# Editing an antibody against a bacterial DUF2188 protein

The target is a bacterial DUF2188 domain-containing protein, and the sequence used may be just one domain of it.

Target sequence: MSLDKYHLSKKGENWQLKKEGNQRATETFEGTKSDAIKESSAHLKKGEGASLRIHKTDGKIQEERTYPRSKDPKSSKG

Its site is rich in acidic side chains. Asp35 and Glu39 lie on a helix with Ala36, Lys38, Ala42 and His43. Loops supply Glu13, Glu27, Phe29 and Glu30, and strands add Asn14 and Leu17.

The binder is an antibody Fv with a heavy chain (HC) and a light chain (LC).

Starting design: VH: QVQLVESGPALVKPTQTLTLTCSFSGFSMSRELVMLSWIRQPPGKALEWLALIYWNDDKYYSSSLKTRLTISKDTSKSQVVLTMTNMDPVDTATYYCARARKVIGTNSYILYLWGRGTLVTVSS VL: QPVLTQPPSASGTPGQRVTISCSGSSSNIGRNYVSWYQQVPGTAPKLLIYGDSLRHSGVPDRFSGSKSATSASLAISGLQSEDEADYYCAALDSTSPRELVFGGGTKLTVL

Predicted complex (target, then binder):
């Protein structure tokens, strides 16, 4: 199974988390880049597996992280 | 820099209406998609959430106090205003405004920047 | 009266580990993320932990949070004198839109 691919990029004053192939952002939030990375990572770690491509403010890809499918069946909601 | 300053302190008589203003600087609510909240704390007691206002003017209130509360914003003055009717001595507290934001992947918000608070005393 | 239940006090000596519990219900902690606030006497609260276990910017890693079912816990390892403060847990309560509920607070004393 291929992993869902997400992009974290700056939009205006805010950051957006967007699934590749979607035209709308999955999440848009106010906060620092560090907060955006930390929270996106925590969000995607709980899912069915994903990769996260983190963009610089100029739009170029800074790094990519991969999150395998969560193995904890006890709670999928927080 | 980002700042929040509550008006006051205030001395209010029972039954009067309290009006508190949170003056903010260093950010734009609409440009940054910011929320502001009011929280109070009676002396020596716990924090109690009162209200929340979104940049798009959505408003939410404490279920126990909603009939007494009105929150509004005036973006031209960089202010958020809380009005609380029919004040009683039990409403004596420090009132805080706080900047709030949504946490990605959740329905939750956090109060990540607080004003210094303002004391409101209700006595006859 | 606070919706979330915390012990009213806790204490420890420098270097020890202290935990502070927060007990709620299925409508709050059971379905919503927990945050923790620190309040040094005479000052405004400040955010420590959110999303159950994420540290706010600038918070030392000796502070940690966890959640199980309808209870949450704040742990402070390597206790220091400046950790003496009141600690509040918070979570949304889904019985009302956007309603944030707090614990009663725990006064932490560093001996």
């Amino acid at each position: 199974m291929s992993l869902d691919k997400y992009h974290l990029s700056k939009k205006g004053e805010n950051w957006q988390l967007k699934k590749e192939g979607n035209q709308r952002a999955t999440e848009t939030f106010e906060g620092t880049k560090s907060d955006a990375i930390k929270e996106s990572s925590a969000h995607l770690k709980k899912g069915e597996g994903a990769s996260l491509r983190i963009h610089k403010t100029d739009g170029k890809i800074q790094e990519e992280r991969t999150y395998p499918r969560s193995k904890d069946p006890k709670s999928s909601k927080g | 820099q980002v700042q929040l300053v509550e008006s006051g302190p205030a001395l209010v008589k029972p039954t009067q209406t309290l009006t508190l203003t949170c003056s903010f600087s260093g950010f734009s609510m609409s440009r940054e998609l910011v929320m502001l909240s009011w929280i109070r704390q009676p002396p020596g007691k716990a924090l109690e959430w009162l209200a929340l206002i979104y940049w798009n003017d959505d408003k939410y209130y404490s279920s126990s106090l909603k009939t007494r509360l009105t929150i509004s914003k005036d973006t031209s003055k960089s202010q958020v205003v809380l009005t609380m009717t029919n004040m009683d001595p039990v409403d004596t507290a420090t009132y805080y405004c706080a900047r709030a934001r949504k946490v990605i992947g959740t329905n939750s918000y956090i109060l990540y920047l607080w004003g210094r608070g303002t004391l409101v005393t209700v006595s006859s | 009266q606070p919706v979330l239940t915390q012990p009213p006090s806790a204490s420890g000596t420098p270097g020890q580990r202290v935990t502070i519990s927060c007990s709620g219900s299925s409508s709050n902690i059971g379905r919503n993320y927990v945050s923790w606030y620190q309040q040094v006497p005479g000052t405004a609260p400040k955010l420590l932990i959110y999303g159950d276990s994420l540290r706010h910017s600038g918070v030392p890693d000796r502070f940690s949070g966890s959640k199980s079912a309808t209870s949450a816990s704040l742990a402070i390892s390597g206790l220091q004198s400046e950790d003496e403060a009141d600690y509040y847990c918070a979570a949304l309560d889904s019985t009302s839109p956007r309603e944030l509920v707090f614990g009663g607070g725990t006064k932490l004393t560093v001996l």

Numbering is sequential along each chain. Binder residues are marked HC or LC, and unmarked residues are the target's. Each variant is compared with the parent, the best design so far. All structures and binding effects here come from computation, not measurement.

## 1. LC p.Tyr50Arg

This framework edit makes predicted binding weaker. LC Tyr50 hydrogen-bonds to Lys38 and Glu39 and packs against the latter, whereas the variant cannot be docked reliably. Arginine might seem a natural partner for glutamate, but it probably cannot reproduce the ring's fit.

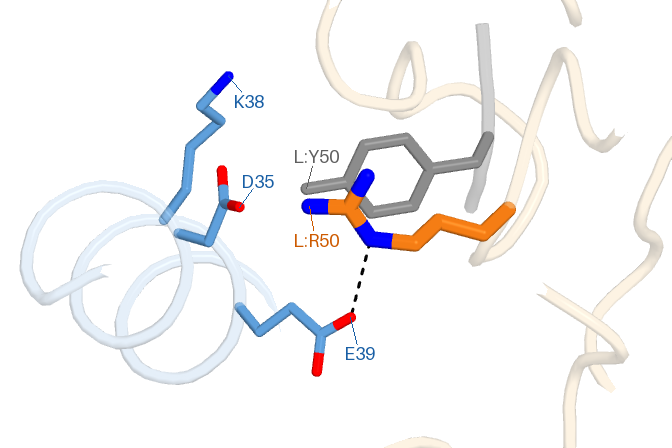
LC p.Tyr50Arg near Asp35, Lys38 and Glu39, with the old side chain gray, the new one orange and target residues blue. Throughout, dashed lines are the polar contacts of just the one model drawn; the description keeps to bonds found in a majority of the models.

## 2. LC p.Asn32Lys

Predicted binding is essentially unchanged by this CDR-L1 edit. The asparagine has no stable partner, while lysine reaches the backbone of Gly78. A hydrogen bond to the target's last residue, which may be mobile, seems worth little. The parent stays.

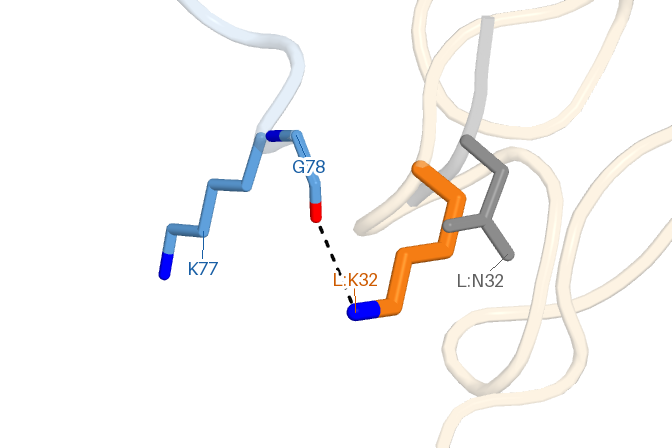
LC p.Asn32Lys with Lys77 and Gly78.

## 3. HC p.Val103Phe and LC p.Tyr33Asn

Together these edits give stronger predicted binding and are carried forward. In CDR-H3, HC Phe103 rests on Glu39 as valine did, with a broader surface. In CDR-L1, LC Asn33 gives up tyrosine's hydrogen bond to Lys46. Elsewhere, HC Arg101 gains a hydrogen bond to the Glu30 backbone, and HC Glu32 no longer sits close to the like charge of Glu30. Neither edit can be credited alone.

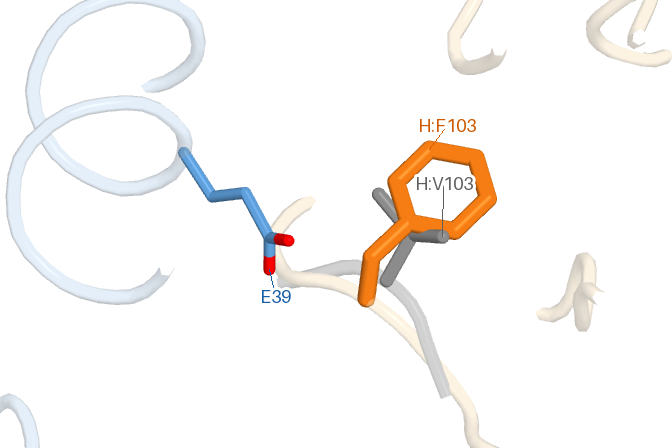
HC p.Val103Phe beside Glu39.

## 4. HC p.Thr106Ser

With serine at this CDR-H3 position, predicted binding is stronger, and the variant becomes the parent. Neither residue touches the target consistently. HC Leu33 now packs against Asn14, so removing a methyl group may let the loops settle differently, but the contacts offer no direct explanation.

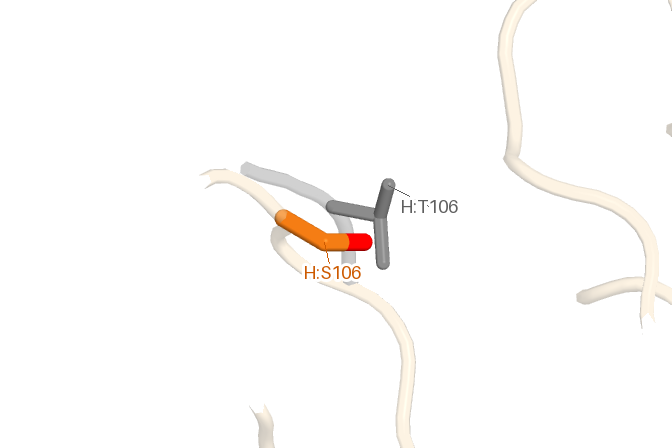
HC p.Thr106Ser, with no target residue close enough to draw.

## 5. HC p.Arg99Tyr and HC p.Gly105Gln

Predicted binding is much weaker for this CDR-H3 pair. In the parent, HC Arg99 forms a salt bridge with Glu30 and HC Gly105 grazes His43. The variant has no trustworthy pose. Lost charge, added bulk or both could be responsible.

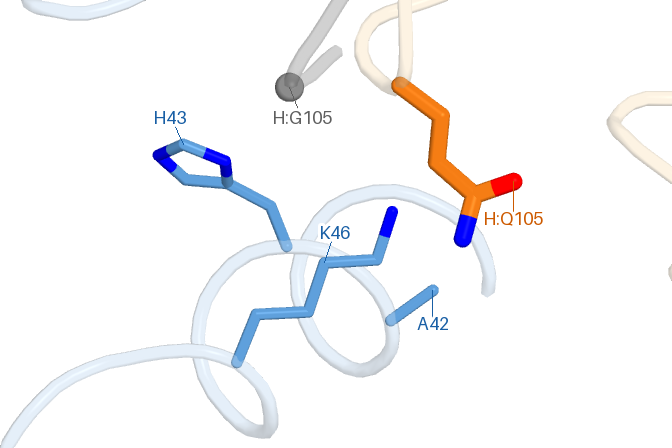
HC p.Gly105Gln near Ala42, His43 and Lys46.

## 6. HC p.Tyr112Phe

Removing this CDR-H3 hydroxyl leaves predicted binding weaker. Tyrosine hydrogen-bonds to Glu30 and packs against it, while phenylalanine only brushes it. HC Arg31 picks up a salt bridge to Glu30, but HC Lys102 loses its own to Glu27. The hydroxyl appears to help hold the loop in place.

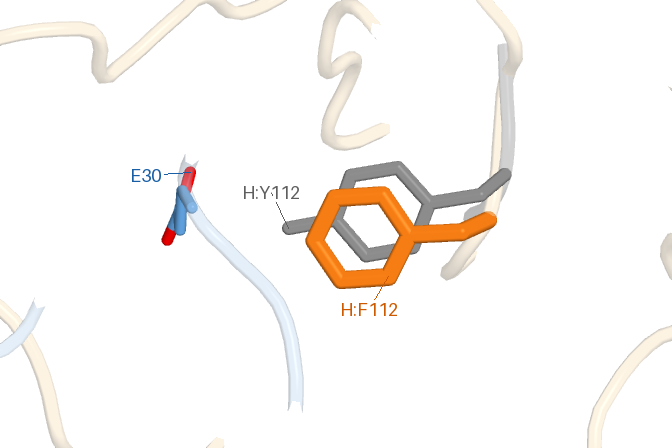
HC p.Tyr112Phe beside Glu30.

## 7. HC p.Ile104His

Histidine in this CDR-H3 position gives far weaker predicted binding. HC Ile104 nestles among Leu17, Phe29, Ala36, Glu39 and Ser40, with a backbone hydrogen bond to Glu39. No dependable pose emerges for the variant. A flat, polar ring probably suits this largely hydrophobic pocket poorly.

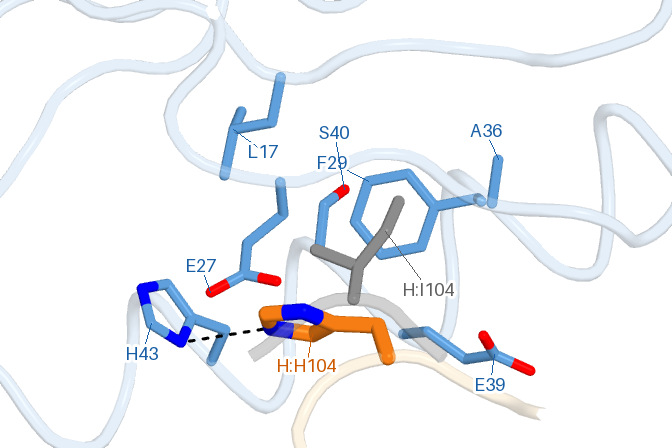
HC p.Ile104His among Leu17, Phe29, Ala36, Glu39 and Ser40.

## 8. HC p.Ile104Leu and LC p.Tyr50Lys

Combining these edits yields much weaker predicted binding. Both original residues pack against Glu39 and hydrogen-bond to it, and the variant's placement is too uncertain to show what remains. One edit reshapes the side chain in the pocket and the other trades a ring for a flexible cation; their effects cannot be separated here.

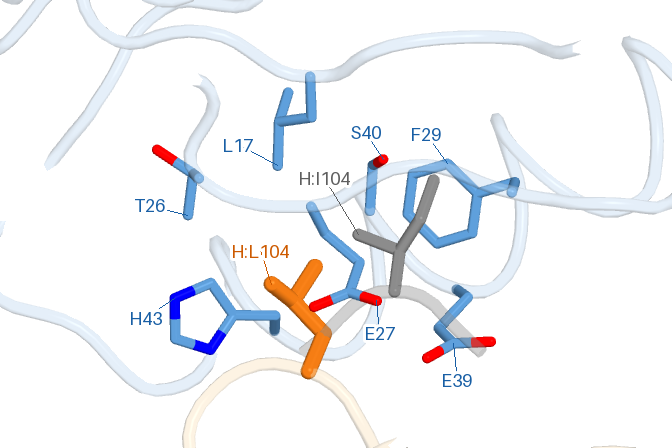
HC p.Ile104Leu near Leu17, Phe29 and Glu39.

## 9. HC p.Leu33Gly

Predicted binding is stronger after this CDR-H1 edit, which is carried forward. Leucine lies against Asn14, Thr28 and Phe29, whereas glycine just skims Glu30. Neighbouring HC Glu32 gains a backbone hydrogen bond to Asn14. Less bulk and a freer backbone may let the loop approach more comfortably.

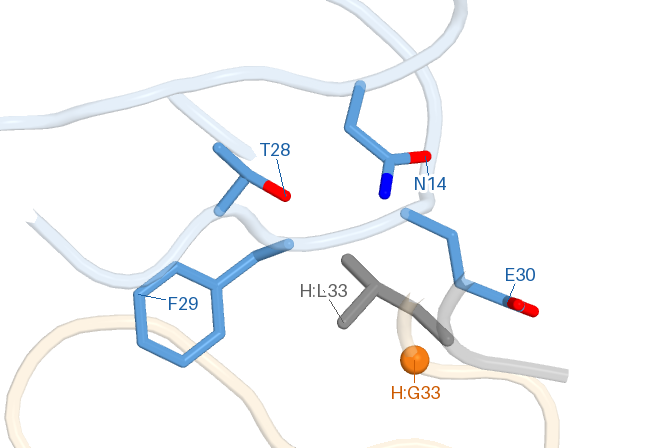
HC p.Leu33Gly with Asn14, Thr28, Phe29 and Glu30.

## 10. LC p.Tyr50Phe

Without this hydroxyl, predicted binding becomes far weaker. Tyrosine's hydrogen bond and packing with Glu39 give way to packing on Asp35. HC Arg101 also loses its Asp35 salt bridge, and CDR-H1 loses hydrogen bonds to Glu13 and Asn14. The hydroxyl may therefore help position the wider interface.

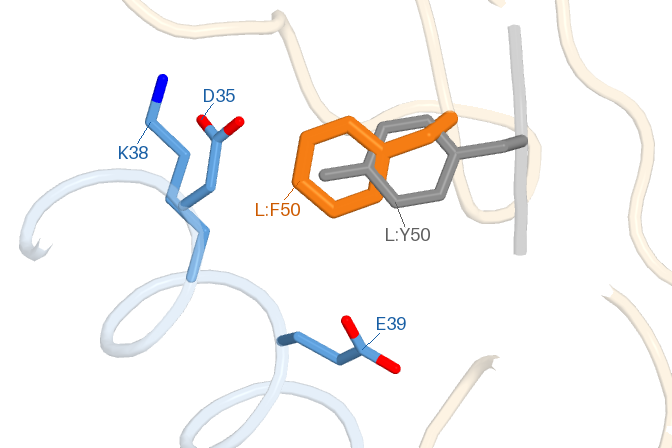
LC p.Tyr50Phe near Asp35, Lys38 and Glu39.

## 11. LC p.Tyr50Glu

Glutamate makes predicted binding much weaker. The tyrosine that engages Glu39 is gone, and the modelled arrangement is unreliable. A carboxylate near Asp35 and Glu39 would probably add repulsion to the loss of the ring.

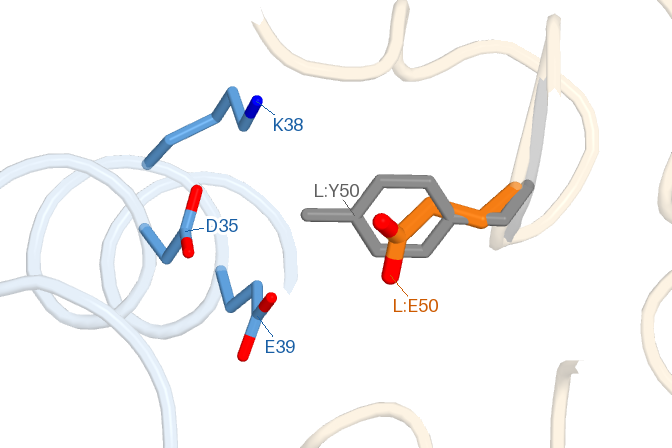
LC p.Tyr50Glu, overlaid on the parent's pose, near Asp35, Lys38 and Glu39.

## 12. HC p.Arg101Tyr

The result of this CDR-H3 edit is far weaker predicted binding. HC Arg101 forms salt bridges with Asp35 and Glu39, packs against Glu30 and hydrogen-bonds to its backbone. The variant finds no convincing pose, plausibly because neutral tyrosine cannot balance the clustered acids.

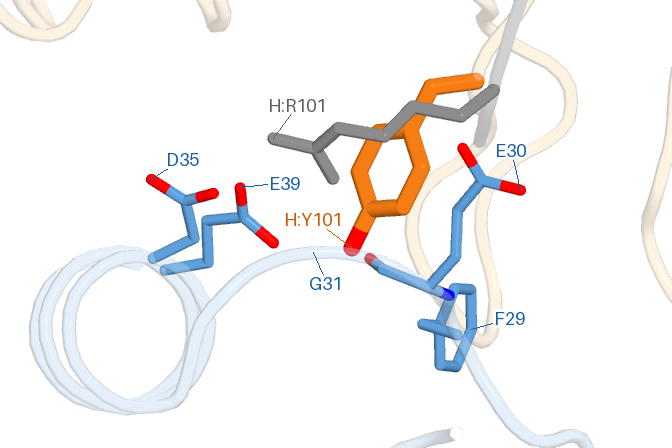
HC p.Arg101Tyr, overlaid on the parent's pose, near Glu30, Asp35 and Glu39.

## 13. LC p.Tyr50Asn

Predicted binding is much weaker with asparagine. It keeps a hydrogen bond to Glu39 but loses tyrosine's packing. HC Arg101 lets go of Asp35, and HC Ile104 trades Leu17 for Glu27 and His43. Read alongside phenylalanine, this suggests that the position needs the ring and its hydroxyl together.

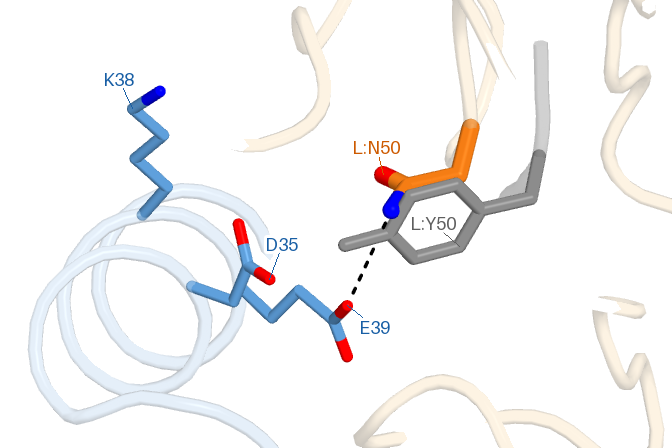
LC p.Tyr50Asn near Asp35, Lys38 and Glu39.

## 14. HC p.Arg31Lys and HC p.Ile104Lys

This pair leaves predicted binding far weaker. In the parent, HC Arg31 of CDR-H1 forms a salt bridge with Glu13 and hydrogen-bonds to its backbone and to Asn14, while HC Ile104 fills the pocket. The variant cannot be placed with confidence. Burying a charge is probably costly, though losing arginine's hydrogen-bonding reach may also matter.

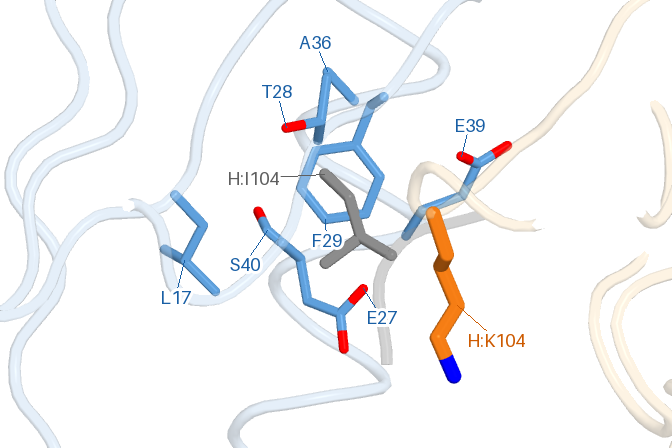
HC p.Ile104Lys among Leu17, Glu27, Phe29, Ala36 and Glu39.

## 15. HC p.Lys102Arg and HC p.Phe103Asp

These adjacent CDR-H3 edits produce much weaker predicted binding. HC Lys102 pairs with Glu27 and lies against Phe29, and HC Phe103 covers Glu39. No credible pose replaces that arrangement. Arginine preserves the positive charge, so aspartate beside Glu39 is the likelier cause, although neither is tested alone.

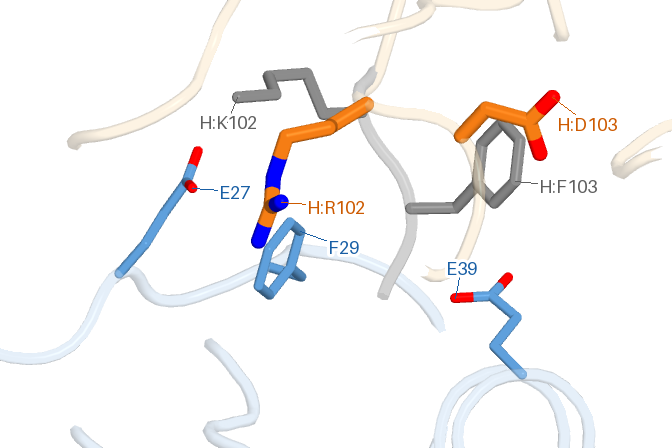
HC p.Lys102Arg and HC p.Phe103Asp, overlaid on the parent's pose, with Glu27, Phe29 and Glu39.

## 16. HC p.Gly105His

Predicted binding turns far weaker with this edit. Where glycine scarcely meets His43, histidine packs against it and forms a hydrogen bond. However, packing is lost between HC Lys102 and Phe29, HC Tyr112 and Glu30, and LC Leu54 and Lys38. The loop may need glycine's small size or flexibility, which would also fit variant 5.

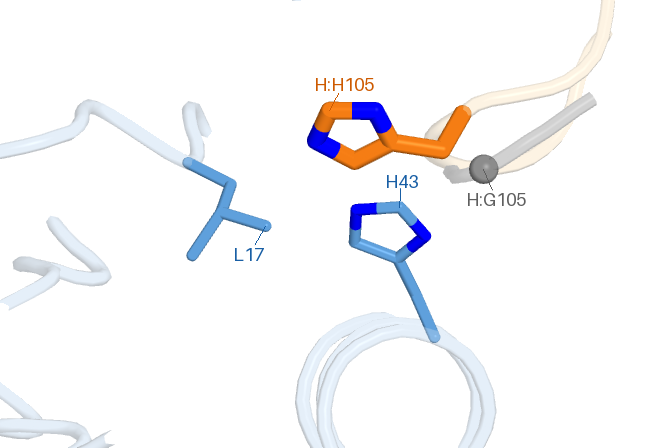
HC p.Gly105His near Leu17 and His43.

## 17. HC p.Ile104Leu

On its own, this edit gives weaker predicted binding. Leucine keeps the backbone hydrogen bond to Glu39 and the packing against Phe29, Ala36 and Glu39, but loses Leu17. Since the two side chains are isomers, the pocket apparently selects for shape as well as hydrophobicity.

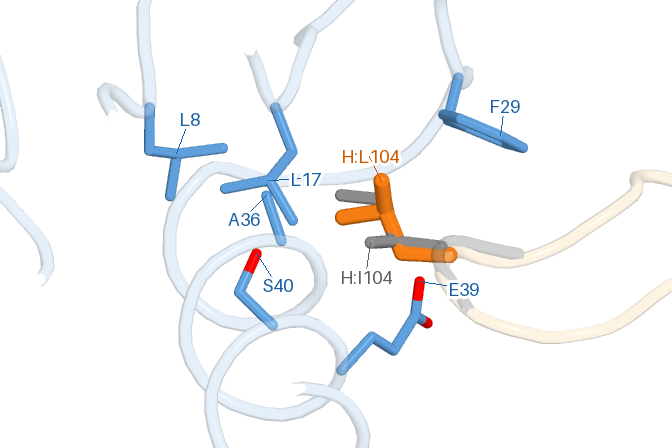
HC p.Ile104Leu among Leu8, Leu17, Phe29, Ala36 and Glu39.

## The resulting design

Variant 9 is the best overall, with a confidently modelled interface and far stronger predicted binding than the start. It carries HC p.Leu33Gly, HC p.Val103Phe, HC p.Thr106Ser and LC p.Tyr33Asn.

Final design: VH: QVQLVESGPALVKPTQTLTLTCSFSGFSMSREGVMLSWIRQPPGKALEWLALIYWNDDKYYSSSLKTRLTISKDTSKSQVVLTMTNMDPVDTATYYCARARKFIGSNSYILYLWGRGTLVTVSS VL: QPVLTQPPSASGTPGQRVTISCSGSSSNIGRNNVSWYQQVPGTAPKLLIYGDSLRHSGVPDRFSGSKSATSASLAISGLQSEDEADYYCAALDSTSPRELVFGGGTKLTVL

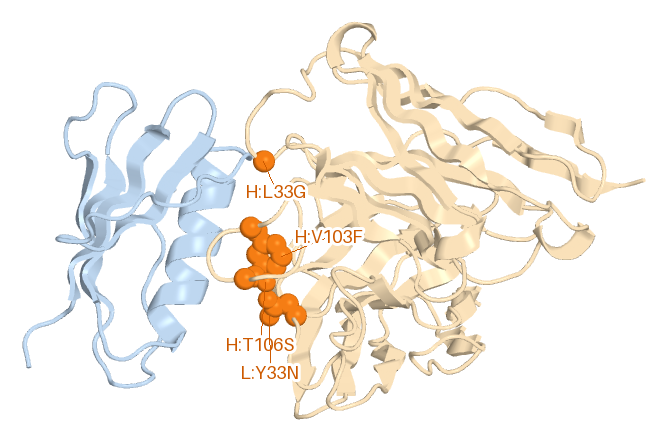
The whole final complex, with the target pale blue, the binder pale orange and side chains that differ from the start as orange spheres.

## What this target wants

The predictions favor positive side chains facing the target's acids, most clearly HC Arg101 at Asp35 and Glu39. HC Arg31, HC Arg99 and HC Lys102 meet Glu13, Glu30 and Glu27 respectively, though they are changed only alongside other edits. The pocket by Leu17 and Phe29 prefers isoleucine at HC 104. Tyrosines at LC 50 and HC 112 supply both packing and hydrogen bonds to Glu39 and Glu30, while HC Phe103 and LC Leu54 add nonpolar cover along the helix. Small residues are favored at HC 33, HC 105 and HC 106.

The models argue against polar or charged groups in the pocket, acids near Glu39, removal of either tyrosine hydroxyl, and bulk at HC 105. A new contact may not pay if it disturbs those already in place.